Q: The target is an RNase NYN domain-containing protein from Sulfitobacter: MKVTVLVDGSNTLFWGGEQARPELPKAVATSLVARRFQPVVFFDHSIDRWMNSAALDGLRMIAEVIIAPRGTKADALLLAACQGGKIQIISNDRFRDWRPDYPHMRKEWFVTGSIGKGQRVSFSKKLRSAPL

The starting minibinder is: NLLTPEEARETARELLKKASAIAAGDGDPELRREASEGFAEKARRSDAPLRGILRNFAEVAEEHRKDPESAEYKADVERIVKYLRFWLRVNPN

A: All structures and binding outcomes here are predictions from modeled interfaces, not measurements.

Q: What does F57L/V60Q/R79H do to the binder?

A: It is expected to hurt substantially. F57 lay against the target's P69, T72 and L77, and the smaller leucine keeps no lasting contact. H79 retains target I67 but loses P69, while position 60 still only grazes target R70. Thinner nonpolar coverage around that proline is a plausible cause.

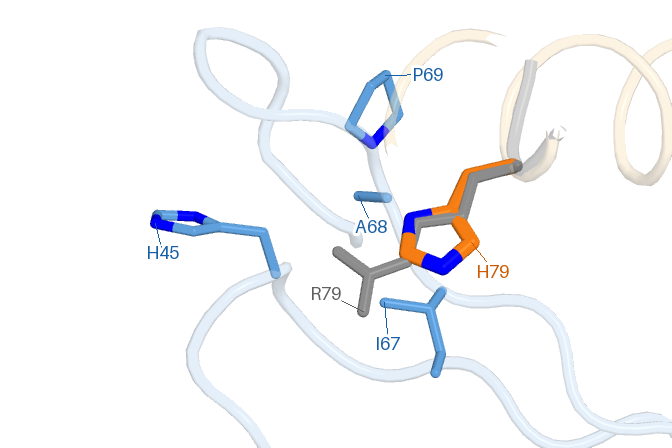
R79H near target I67 and P69, with the old side chain gray, the new one orange and target residues blue. Each close-up shows one of several predicted models, with close polar atoms joined by dashes; the text follows the consensus of the predictions, so the two can differ.

Q: And I53T/F57A/Y83Q?

A: This mutant is predicted to destabilize the complex severely, and it cannot be placed reliably on the target. I53, F57 and Y83 all met target L77. Making them smaller or more polar together probably strips away a shared hydrophobic patch.

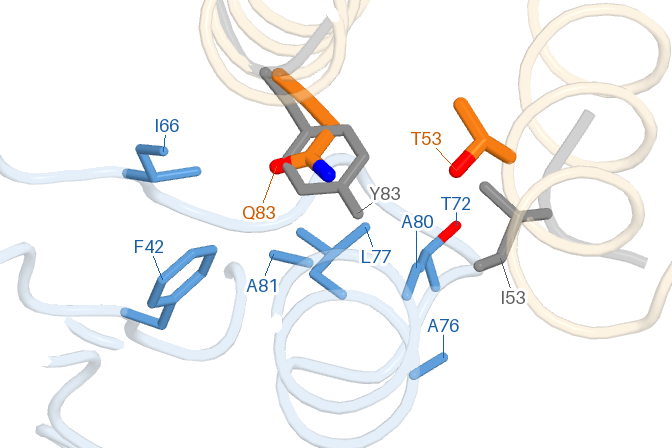
Y83Q and I53T with target F42, I66, A76 and L77.

Q: What about A8I/F86L?

A: Affinity is expected to rise sharply, and this becomes the working design. Position 8, in the first helix, stays clear of the target. L86, in the fourth, touches target V40, F42 and I66 just as phenylalanine did, while binder K82 and V90 lose hydrogen bonds. The contacts don't explain the gain. Leucine may fit these strand residues better, or I8 may firm up the binder's fold.

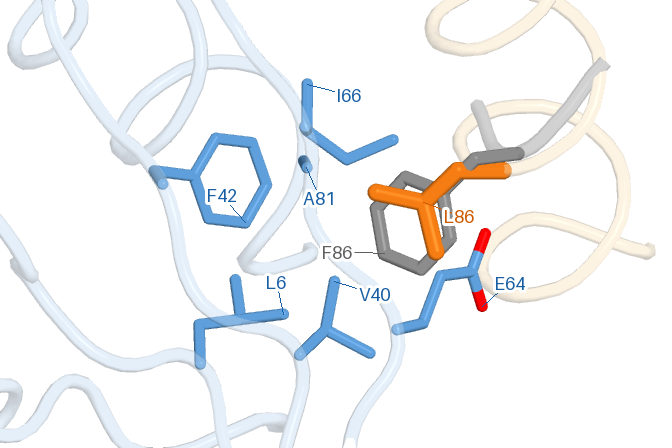
F86L beside target V40, F42 and I66.

Q: With those edits kept, how does P49G/I53F/E72D fare?

A: A large drop in affinity is expected. In the working design, the binder's loop residue P49 nestles among target A76, L79, A80, W98 and Y102, whereas glycine only skims A80 and Y102. F53 loses isoleucine's hold on target A76 and L77. D72 preserves the salt bridge to target R70, so the nonpolar losses look more responsible.

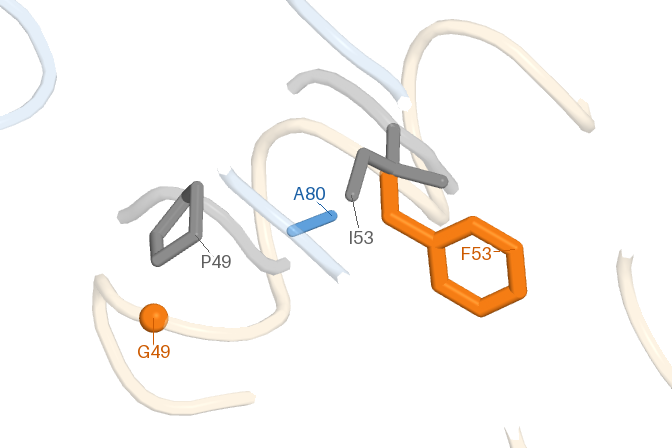
P49G and I53F near target A80, with the old binder overlaid on the new pose.

Q: What happens with A48P/P49G/R79G?

A: It is expected to hurt badly. P48 drops alanine's contact with target D101, and G49 gives up most of proline's packing. G79 has no side chain to lay across target I67 and P69, and glycine may also loosen the helix.

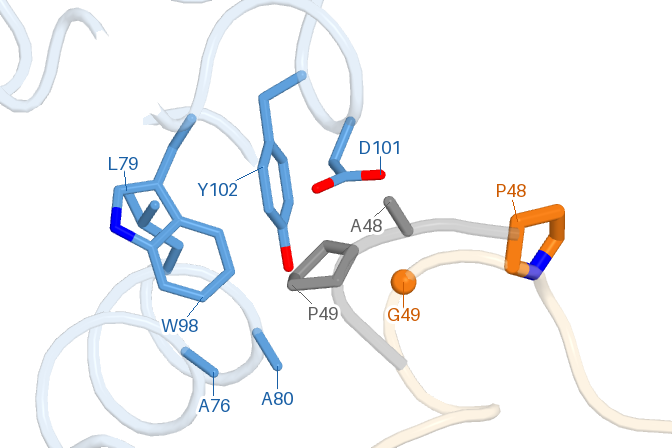
P49G and A48P with target A80, W98, D101 and Y102.

Q: How about P49A/I80L/L86R?

A: The complex is predicted to be far less stable. A49 only brushes the target, and L80 loses isoleucine's contact with target P69. R86 gains a salt bridge to target E64 but leaves F42 and I66, possibly a poor trade, since exposed charge pairs often contribute less than buried nonpolar surface.

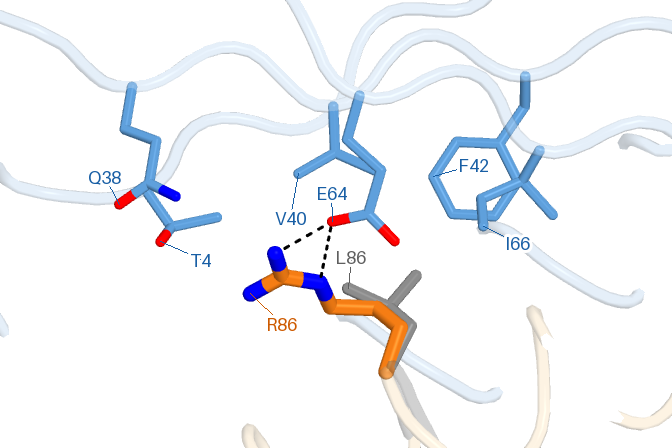
L86R among target V40, F42, E64 and I66.

Q: What comes of I53Y/V60S/Y83F?

A: These edits are expected to reduce affinity greatly. Y53 keeps target L77 but loses A76, and S60 gives up a faint contact. F83 retains tyrosine's packing and adds target A81, but lacks the hydroxyl that bonded to the target's L77 backbone. Binder N56 and F57 lose contacts too, so the hydroxyl cannot be singled out.

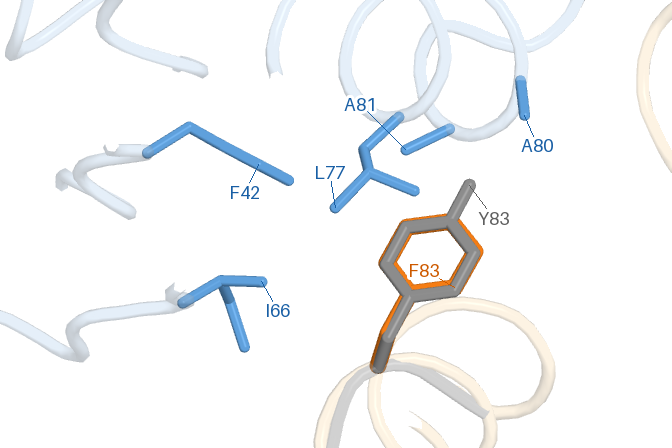
Y83F with target F42, I66, L77 and A81.

Q: And A48P/I53Y/R79G?

A: Strong destabilization is predicted. P48 still meets target D101, and Y53 exchanges target A76 for P69. G79 loses target P69 and nearly all contact with I67. Tyrosine may be too bulky here, or the missing arginine may matter more.

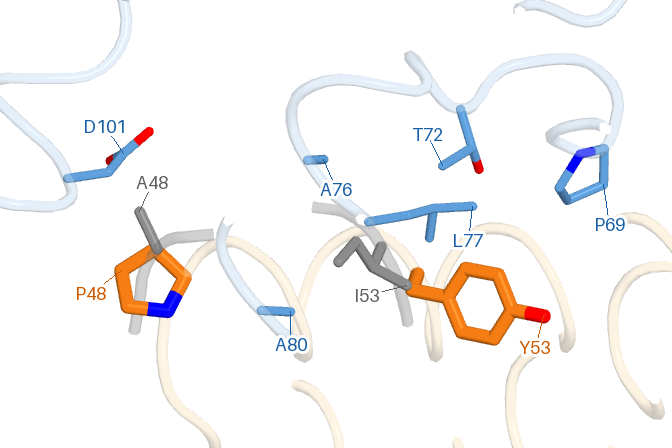
I53Y and A48P with target P69, A76, L77 and D101.

Q: What does F57N/R79W/Y83M do?

A: It is expected to hurt severely, with no dependable binding arrangement emerging. The edits remove the rings that covered target P69, F42, I66 and L77, along with tyrosine's hydrogen bond. Tryptophan at 79 apparently cannot compensate.

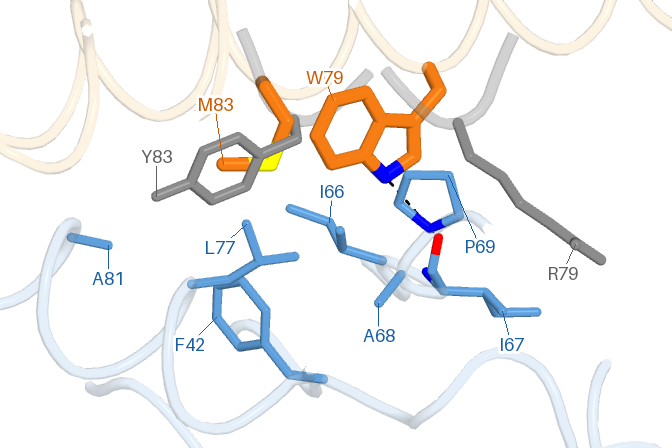
R79W and Y83M near target F42, I66, I67, P69 and L77.

Q: What about P49G/L50P?

A: Affinity is expected to stay about level, so the working design stands. G49 leaves the target, but P50 reaches target D101 and Y102, which leucine did not. Binder R51 also meets target W98 and D101 and bonds to the D97 backbone. The neighbors seem to take over the lost proline's role.

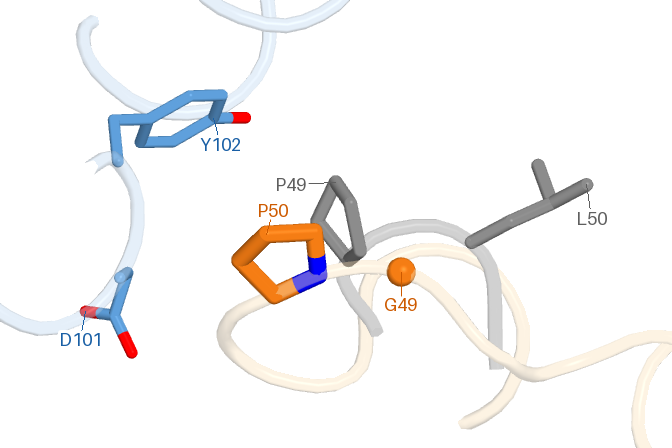
P49G and L50P near target D101 and Y102, with the old binder overlaid on the new pose.

Q: How does P49M/R79W/I80L fare?

A: The prediction is a much less stable complex. M49 retains only target A80 from proline's site. W79 spreads over target I66, P69 and L77 and bonds to the I67 backbone, yet L80 and binder F57 both lose target P69. One residue's new contacts may come at its neighbors' expense.

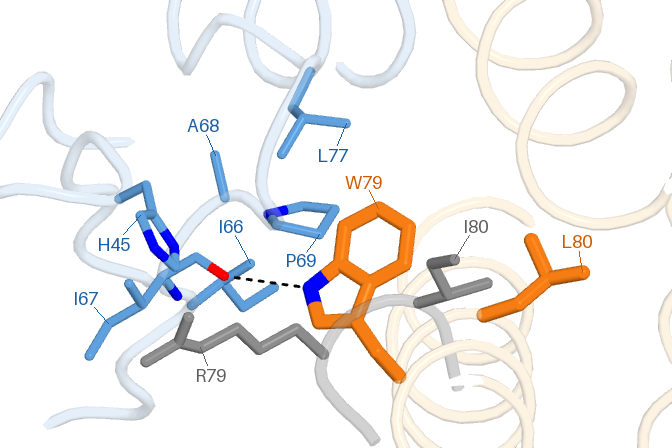
R79W and I80L with target I66, I67, P69 and L77.

Q: And A48P/P49G?

A: This pair is expected to hurt. P48 keeps target D101 and adds Y102, while G49 trades proline's broad packing for a backbone hydrogen bond to target Y102. Binder I53 loses target A76 and F57 loses P69, suggesting that the loop change disturbs the adjoining helix.

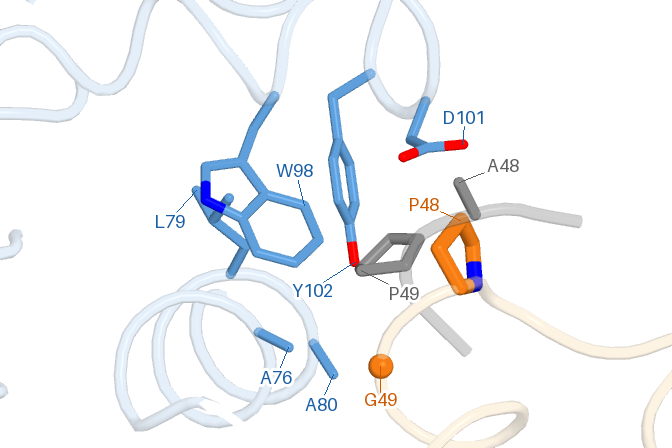
P49G and A48P with target A76, D101 and Y102.

Q: What happens with Y73M/I80H/Y83T?

A: Expected affinity falls steeply. M73 hardly reaches target R70, where tyrosine rested, though H80 still meets target P69. The short T83 keeps target L77 but loses F42, I66 and the backbone hydrogen bond, probably leaving that patch underfilled.

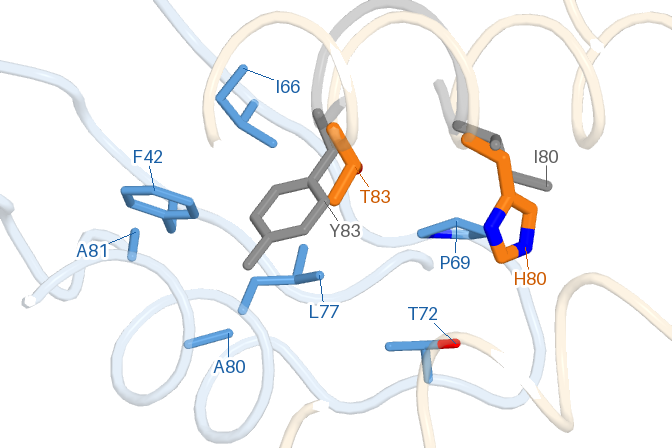
Y83T and I80H with target F42, I66, P69 and L77.

Q: How about R79A/L86Y/R89A?

A: It is predicted to destabilize the complex considerably. A79 only grazes target I67 and P69. A89 loses the salt bridge to target E64, although binder K82 forms one instead. Y86 adds target T4, L6 and A81 but leaves F42, so wider reach need not mean better fit.

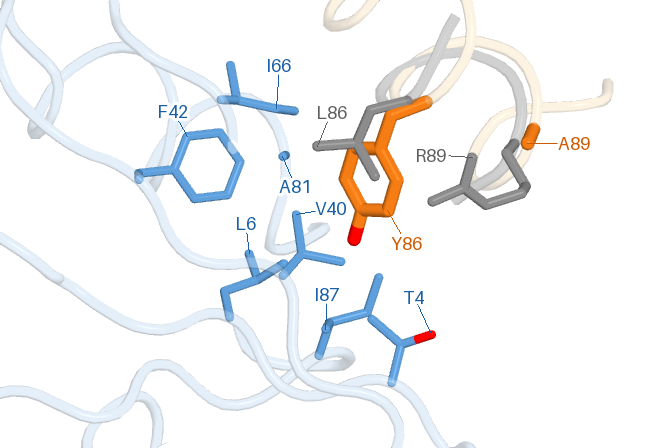
L86Y and R89A with target T4, L6, V40 and F42.

Q: What does P49G/A61F/E72D do?

A: It is expected to enhance affinity, and it becomes the working design. G49 swaps proline's packing for a backbone hydrogen bond to target Y102. D72 touches target R70 without glutamate's salt bridge, and position 61 stays off the interface. The contacts leave the gain unexplained, since that hydrogen bond also appeared with A48P/P49G. F61 might support the binder's fold, but no mutant tests it alone.

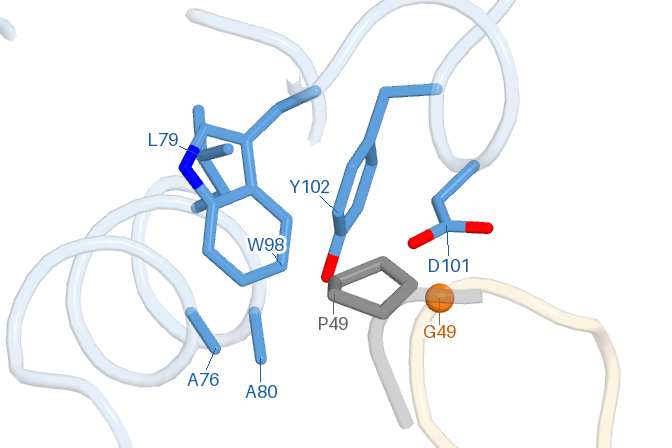
P49G beside target A80, W98 and Y102.

Q: From there, what about D76F/L86K?

A: A major loss of affinity is expected, and the binder's placement becomes uncertain. D76 lay against target P69 and held R70 through a salt bridge and a bond to its backbone, neither of which a phenyl ring can make. K86 brings charge where leucine met the nonpolar target V40, F42 and I66. Either change could be responsible.

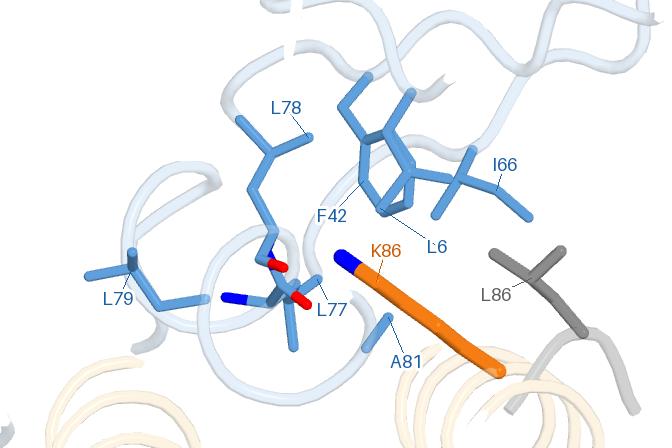
L86K near target F42 and I66, with the mutant overlaid on the earlier design's pose.

Q: Which design comes out best overall?

A: The one carrying A8I/P49G/A61F/E72D/F86L, which is predicted to bind far better than the start, with a confidently modeled interface: NLLTPEEIRETARELLKKASAIAAGDGDPELRREASEGFAEKARRSDAGLRGILRNFAEVFEEHRKDPESADYKADVERIVKYLRLWLRVNPN

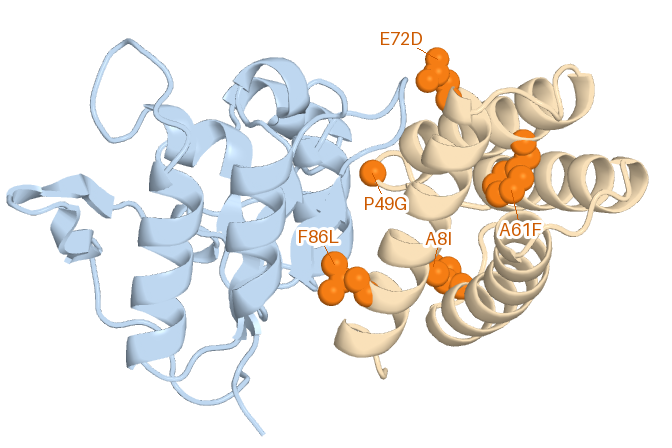
The final complex, with the target pale blue, the binder pale orange and side chains that differ from the start as orange spheres.

Q: What does this target want from a binder?

A: The predictions favor a continuous nonpolar face on the third and fourth helices, though edits always came in groups, so individual preferences are inferences. Binder I53 covers target A76 and L77, while F57, I80 and the long R79 side chain gather around target P69. Binder Y83 supplies a ring for target F42, I66 and L77, plus a hydroxyl for the L77 backbone. A medium aliphatic residue at 86 suits target V40, F42 and I66.

Around that face, the favored design keeps polar anchors: binder D76 to target R70, N56 to the target's G71 backbone, W87 to its A80 backbone, and R89 to its E64. The loop at 49 is more negotiable, with glycine's predicted effect depending on the accompanying edits.

The predictions discourage shrinking 57, 79 or 83, putting aromatic bulk at 53 or 79, adding charge at 86, and removing the acid at 76. Extra contacts alone are a poor guide, since both predicted gains came without a richer set of them.